User: The target is a UrcA family protein from Alphaproteobacteria.

Target sequence: MSRLKLAGWLVLLPMAAAAQDTVPYGSRAGMQVSVVARSGIDTADAVVRVVHTRADARSYCVHYVLDPSDRCVEDTMADLAGQLRDRIDGNCETGVFTDLWGTRMQFLGRMAQPTELGADWDLRVIEDTDAGPLDGSMASGYGVALDQFRALCPARLN

Starting minibinder: MEKLSYKEAFQELKKIADEKFGPGIMDDFSPLPPKLQEHIKESWEEMDEETKEKVLDLIAQLKEYASENPEKKLNKALLAFLDELEEIFA

This is the structural model for those sequences.
Amino acid sequence: MSRLKLAGWLVLLPMAAAAQDTVPYGSRAGMQVSVVARSGIDTADAVVRVVHTRADARSYCVHYVLDPSDRCVEDTMADLAGQLRDRIDGNCETGVFTDLWGTRMQFLGRMAQPTELGADWDLRVIEDTDAGPLDGSMASGYGVALDQFRALCPARLN
Amino acid sequence: MEKLSYKEAFQELKKIADEKFGPGIMDDFSPLPPKLQEHIKESWEEMDEETKEKVLDLIAQLKEYASENPEKKLNKALLAFLDELEEIFA
């Protein structure tokens, strides 16, 4: 009885890791999580469920740290344990979403004029009421926020 | 050292960091991996005193700017990152 349950699930795990897209959680190379489920894409109730896998940690170790060792992978996994949410979620009608860090963001459409650093999309941190749109720099997290929003609401970026 | 704007001070420090510590160090303010911390410390110890003083002054200016609104997400992350750099330098 228990062997049949375990065998079924074990067979699916490798397919999920190999077949899933990734979503960034940070601006360094390989700072990514694997998508494991999607629901409500382009609706008021969009959810993308994610997991940070050992393969994702190795991507960071290989491409950014330049240390392919298992030690780097283990350290990366430990550093992120409990830090990221298991999803991004949002309302594609309002553009409000919650990122992988739990930050509430709002997508407000195309900028009337690009920012100084060429950001075409108006993305804001809701809690930072006076900050204005993200400026397009990697340090601002603009690209990361845009990619997370695109995963939820791709039709808004056409 | 002359007083720069927030953006100018950030870009100057980023320029030095990219050249001396590694490309993209200031593209994300997440904690630095130990191997990169070791490299940064070695580069710091080899750095001439004039450049060290410039780096420390830029960090001080950025901390002053970020501390004006420390609750803002980017400022909070930058303050933590600058503290980490100073700990590496110590």
């Amino acid at each position: 009885m228990s062997r049949l349950k375990l065998a079924g699930w074990l067979v699916l795990l490798p397919m999920a890791a190999a077949a899933q897209d990734t979503v960034p959680y940070g601006s360094r190379a390989g700072m990514q999580v694997s998508v494991v489920a999607r629901s409500g894409i382009d609706t008021a109730d969009a959810v993308v469920r994610v997991v940070h896998t050992r393969a994702d940690a190795r991507s960071y170790c290989v491409h950014y740290v330049l240390d392919p060792s298992d030690r780097c992978v283990e350290d990366t996994m430990a550093d992120l344990a409990g830090q990221l949410r298991d999803r991004i979620d949002g309302n594609c009608e309002t553009g409000v979403f919650t990122d992988l860090w739990g930050t509430r963001m709002q997508f407000l459409g195309r900028m009337a004029q690009p920012t100084e650093l060429g950001a075409d999309w108006d993305l804001r941190v809701i809690e930072d009421t006076d900050a204005g749109p993200l400026d397009g720099s990697m340090a601002s997290g603009y690209g990361v926020a845009l990619d997370q929003f695109r995963a939820l609401c791709p039709a808004r970026l056409n | 050292m002359e007083k720069l704007s927030y953006k100018e001070a950030f870009q100057e420090l980023k320029k030095i960091a990219d050249e001396k510590f590694g490309p993209g160090i200031m593209d994300d303010f997440s904690p630095l991996p130990p191997k990169l911390q070791e490299h940064i410390k070695e580069s710091w110890e080899e750095m001439d005193e004039e450049t060290k003083e410039k780096v420390l002054d830029l960090i001080a200016q950025l901390k002053e700017y970020a501390s004006e609104n420390p609750e803002k997400k980017l400022n909070k992350a930058l303050l933590a990152f600058l503290d980490e750099l100073e700990e590496i330098f110590a």

Expert: All structures and binding changes discussed here are computed predictions, with no measurement to confirm them.

User: Binder K7 forms a salt bridge with target E116, G24 grazes target Y64, and W44 has no steady contact. Can you tell me whether K7R+G24P+W44F improves or worsens binding?

Expert: It worsens predicted binding, so the start remains the working design. R7 rests against target E116 and L117 without the salt bridge, while P24 and F44 add nothing. The pose shifts: binder D28 gains a salt bridge to target R28 but loses its hydrogen bond to target S27, and binder F10 leaves target A139. Those losses may outweigh the gains.

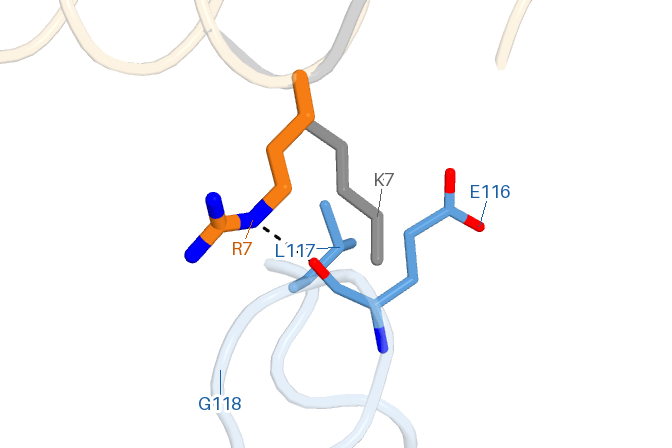
K7R near target E116, L117 and G118, with the old binder overlaid on the new pose (old side chain gray, new orange, target residues blue). Only one of the repeated predictions is pictured each time, with dashes for its possible hydrogen bonds; a bond that most other predictions lack is treated as absent in the text.

User: Binder K7 pairs with target E116, S30 hydrogen-bonds through its backbone to target R28, and L36 lies against target Y64. With K7N+S30E+L36W, should we expect improvement?

Expert: No, expect a steep decline, and the variant is dropped. No reliable pose emerges. Asparagine gives up the charge facing target E116, and tryptophan may crowd target Y64.

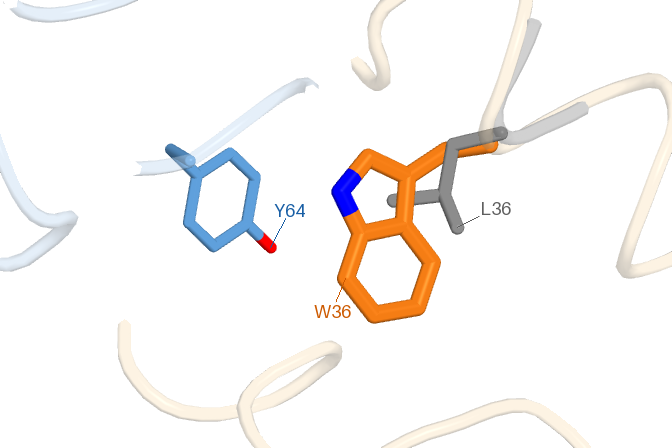
L36W beside target Y64, superimposed on the earlier pose.

User: Binder L32 brushes target R28, K35 contacts target D67, and K72 contacts target D128. Good or bad for binding: L32Y+K35A+K72P?

Expert: Very bad, by prediction, so we keep the start. The binder's placement becomes uncertain. Removing lysines beside aspartates may cost electrostatic attraction, and proline could distort the loop.

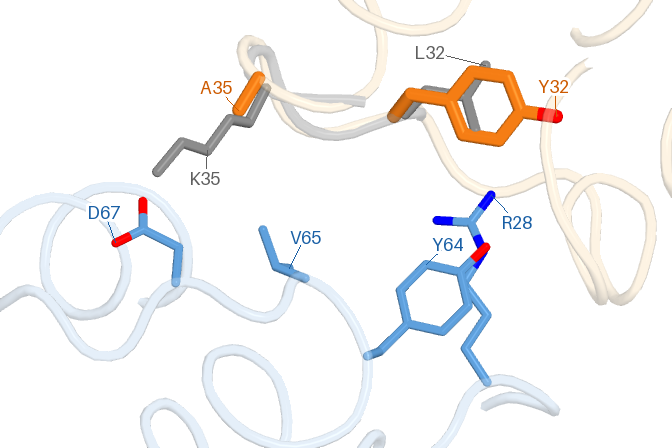
L32Y and K35A with target R28, Y64, V65 and D67, overlaid on the earlier pose.

User: In the binder's loop, D27 touches target M138 and shares a backbone hydrogen bond with A139. Binder D28 nestles against target G26, S27, R28 and M31, and binder S30 bonds to target R28. Does D27Y+D28W+S30Y improve or worsen binding?

Expert: It greatly worsens predicted binding and is discarded. There is no dependable pose to inspect, but this much aromatic bulk may not fit a loop lying so close to the target.

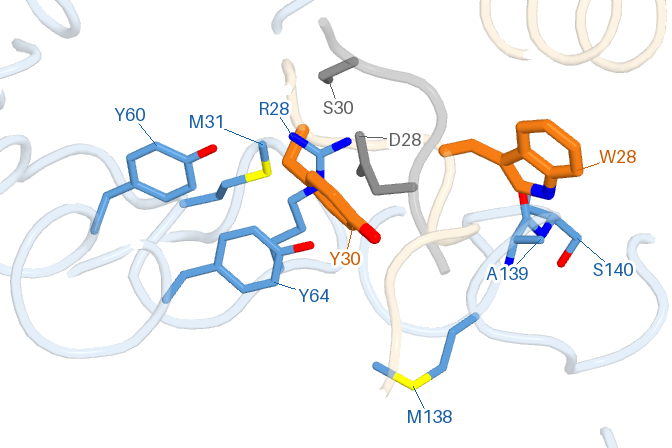
D28W and S30Y on the earlier pose, amid target R28, M31, Y60, Y64, M138, A139 and S140.

User: Binder K7 bridges to target E116, K35 in helix 2 meets target D67, and W44 makes no lasting contact. Should we expect K7R+K35F+W44F to improve the binder?

Expert: Yes, improvement is expected, and this becomes the working design. R7 only skims target E116 and L117, and neither phenylalanine has a steady partner. Binder I25 gains a backbone hydrogen bond to target R28, but the contacts don't really explain the result. Compared with the first variant, this one has K35F and lacks G24P, and either difference could matter.

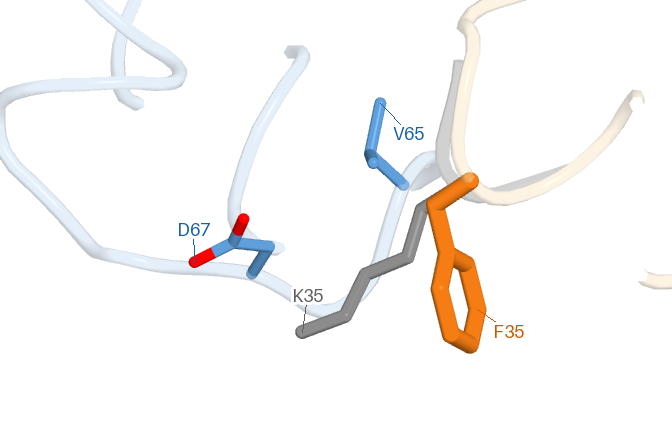
K35F with target V65 and D67.

User: Binder R7 now skims target E116 and L117, S30 bonds to target R28, and K72 touches target D128 and hydrogen-bonds to the T129 backbone. Good or bad: R7Q+S30K+K72I?

Expert: Very bad in the prediction, and it isn't kept. The complex cannot be modelled with confidence. Positive charges disappear near acidic residues while another appears beside target R28, which could be unfavorable.

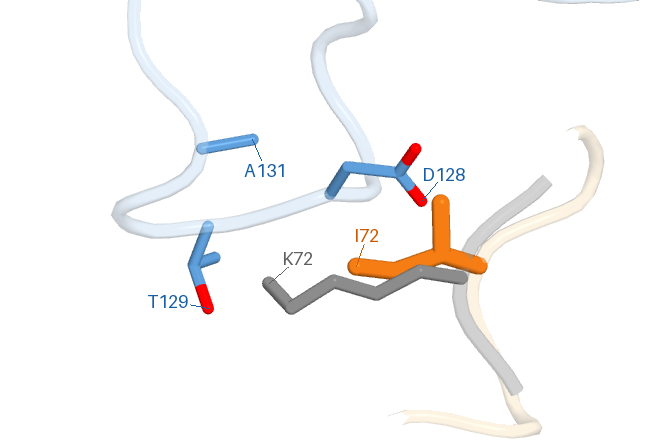
K72I near target D128, T129 and A131, placed on the earlier pose.

User: Binder D27 sits against target M138 and A139, and P31 grazes target R28. Binder K73, in helix 4, lies on target T103 and makes a backbone hydrogen bond to D128. Does D27W+P31Q+K73W help or hurt?

Expert: It is predicted to hurt badly, leaving the working design unchanged. No clear pose forms. The tryptophans may be too large, and losing proline may loosen the loop.

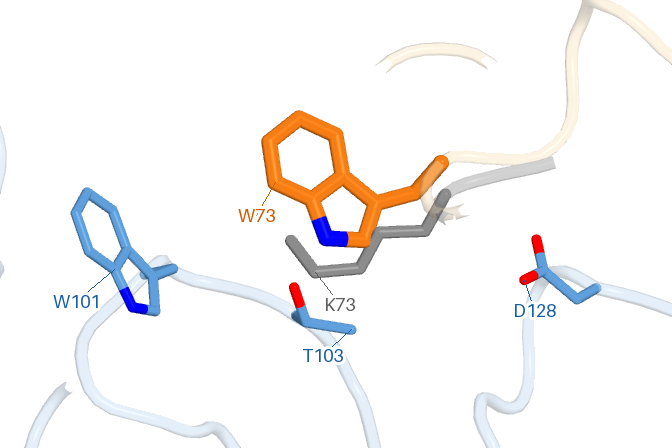
K73W with target W101, T103 and D128, superimposed on the earlier pose.

User: Binder R7 lightly touches target E116 and L117, G24 brushes target R28 and Y64, and the I25 backbone bonds to target R28. Should we expect a gain from R7Y+G24M+I25Y?

Expert: No, expect a large decline, so it is set aside. The pose is unreliable. Lost charge at binder position 7 or added bulk in the loop could be responsible.

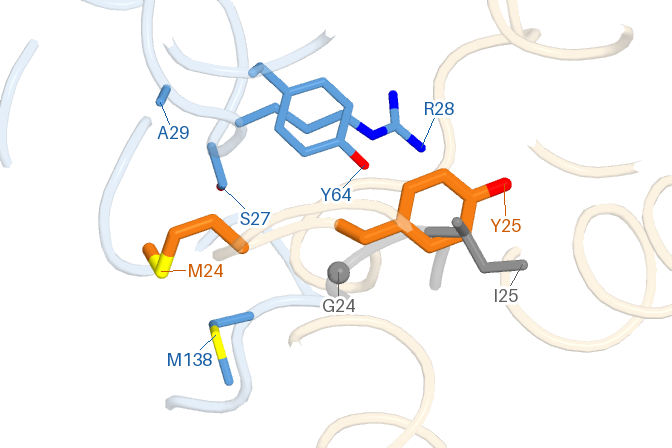
I25Y and G24M near target S27, R28, A29, Y64 and M138.

User: Binder D27 contacts target M138 and A139, L36 contacts target Y64, and K73 contacts target T103 and D128. Good or bad: D27Q+L36I+K73R?

Expert: Predicted to be very bad, and it is not carried forward. Although the mutations look mild, no trustworthy pose remains. Perhaps these sites need particular shapes, but the cause cannot be isolated.

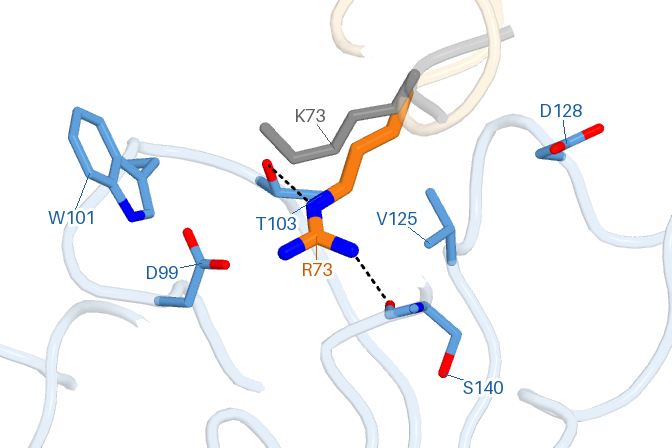
K73R among target D99, W101, T103, V125, D128 and S140.

User: Binder F10 rests on target A139, K73 meets target T103 and D128, and L74 grazes target A139 and S140. Does F10H+K73R+L74V improve or worsen binding?

Expert: It sharply worsens predicted binding, so the working design stands. R73 hydrogen-bonds to target T103 but loses the backbone bond to D128. H10 and V74 only brush target A139, suggesting that smaller or more polar side chains cover this nonpolar spot poorly.

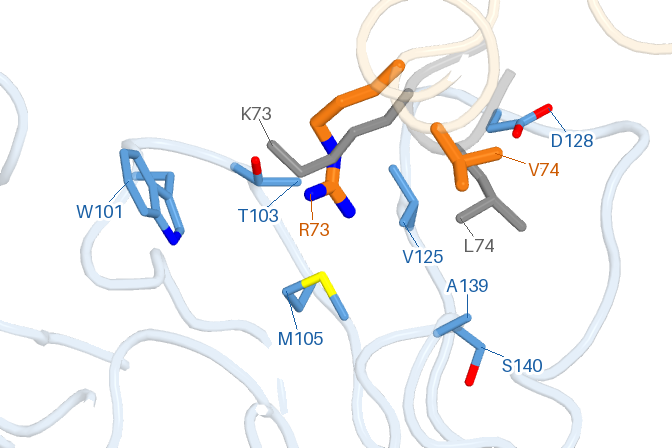
K73R and L74V with target W101, T103, M105, V125, D128, A139 and S140.

User: Binder G24 skims target R28 and Y64, while I25 and S30 make backbone hydrogen bonds to target R28. Should we expect G24P+I25L+S30W to improve things?

Expert: Yes, a large improvement is expected, making this the working design. W30 keeps the backbone bond and packs against target M31, L80, Q83 and W101. The P24 backbone bonds to target Y64, which binder P23 now touches too, while L25 gives up its bond to R28 and just grazes Y64. The broad tryptophan ring plausibly covers a largely hydrophobic patch that serine cannot reach, and proline may steady the loop. The mutations share the credit, especially as G24P also appears in the unfavorable first variant.

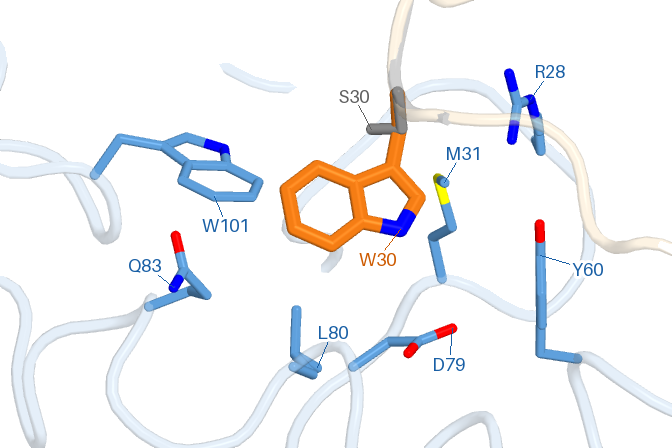
S30W among target R28, M31, Y60, D79, L80, Q83 and W101.

User: Binder D28 hydrogen-bonds to target S27 and R28, the P31 backbone bonds to target R28, and K73 bonds to target T103 and D128. Good or bad: D28T+P31L+K73F?

Expert: Very bad, as computed, and it is dropped. The binder has no convincing placement. Threonine may not reproduce aspartate's fit, and phenylalanine's side chain cannot hydrogen-bond to target T103.

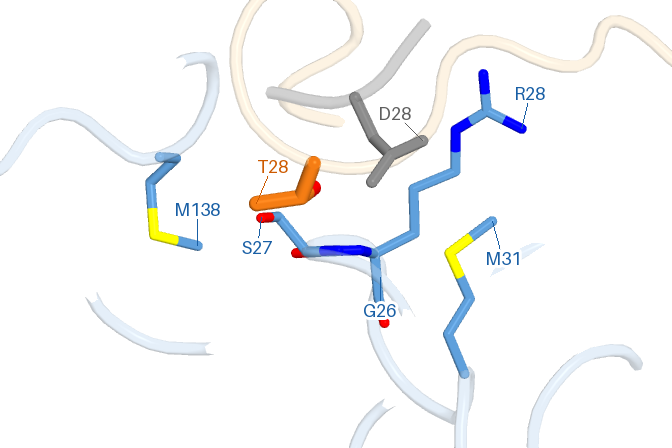
D28T on the earlier pose, beside target G26, S27, R28, M31 and M138.

User: Binder D28 tucks against target G26, S27, R28 and M31. Binder F35 now touches target V65, and L36 touches target Y64 and V65. Does D28N+F35Y+L36E improve or worsen binding?

Expert: Predicted binding is much worse, so nothing carries over. The pose is unresolved. Glutamate puts charge against a nonpolar surface, and asparagine removes charge near target R28, so either could contribute.

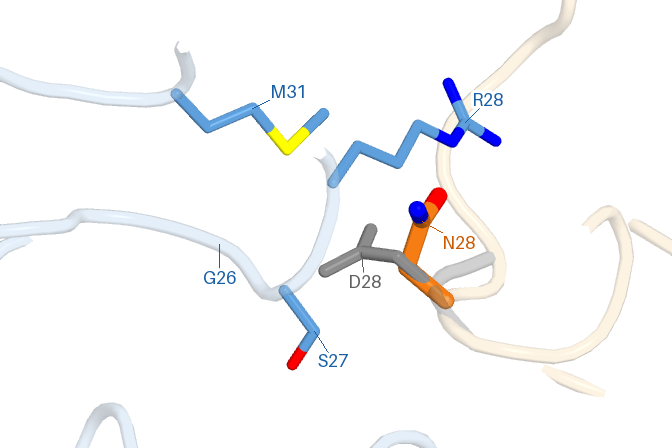
D28N with target G26, S27, R28 and M31, overlaid on the earlier pose.

User: Binder P23 lies against target Y64, F29 against target A139, and L36 against target Y64 and V65. Should we expect improvement from P23L+F29W+L36H?

Expert: No, expect a severe decline, and we keep the working design. No pose is credible. Histidine may match this surface less well than leucine, while the other mutations could reshape the loop.

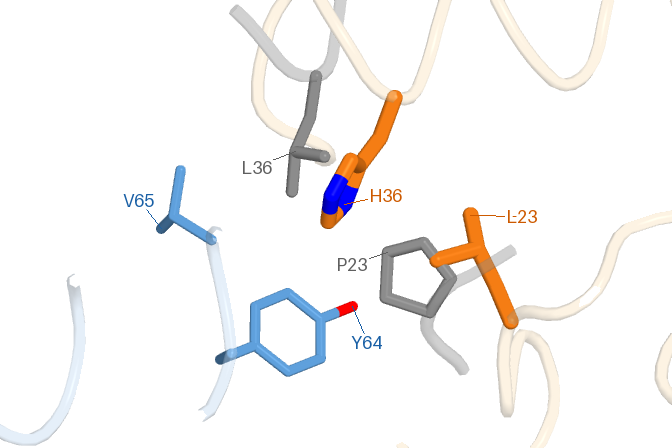
L36H and P23L beside target Y64 and V65.

User: Binder R7 now forms salt bridges with target E116 and D135, D27 meets target M138 and A139, and L32 brushes target R28 and Y64. Good or bad: R7Q+D27N+L32M?

Expert: Very bad, according to the prediction, and it is not adopted. The pose is again uncertain. Glutamine cannot form those salt bridges, a plausible cause, though the other mutations may contribute.

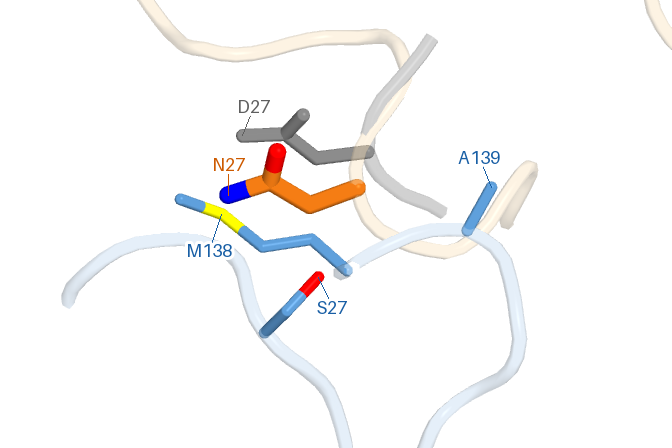
D27N near target S27, M138 and A139.

User: Which design comes out best, and what does this target want?

Expert: The best carries K7R+G24P+I25L+S30W+K35F+W44F. It is predicted to bind far better than the start, with a confidently modelled interface.

Final sequence: MEKLSYREAFQELKKIADEKFGPPLMDDFWPLPPFLQEHIKESFEEMDEETKEKVLDLIAQLKEYASENPEKKLNKALLAFLDELEEIFA

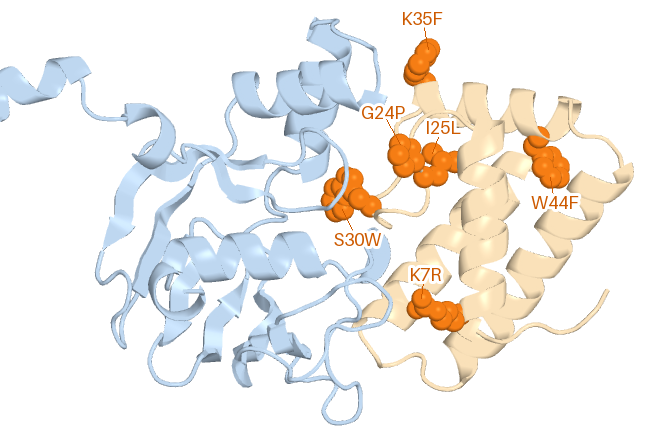
The final complex, with the target pale blue, the binder pale orange and side chains changed from the start as orange spheres.

The predictions favor a binder loop fitted closely around target R28. Binder D28, W30 and P31 make backbone hydrogen bonds to it, D27 bonds to the target A139 backbone, and W30 covers target M31, L80, Q83 and W101.

Around that loop, they favor nonpolar side chains: binder P23, P33, F35 and L36 along target Y64 and V65, with P24 bonding to Y64, and binder F10 and F29 on target A139. Positive residues complete the interface, with binder R7 facing target E116 and D135, K72 by target D128, and K73 on target T103.

They disfavor losing the charge at binder position 7, or replacing binder D27, D28, L36 or K73, even conservatively. Variants with glutamate, lysine or tyrosine at binder position 30 also fare poorly. Because mutations always come in groups, these warnings apply to combinations and do not prove any single residue essential.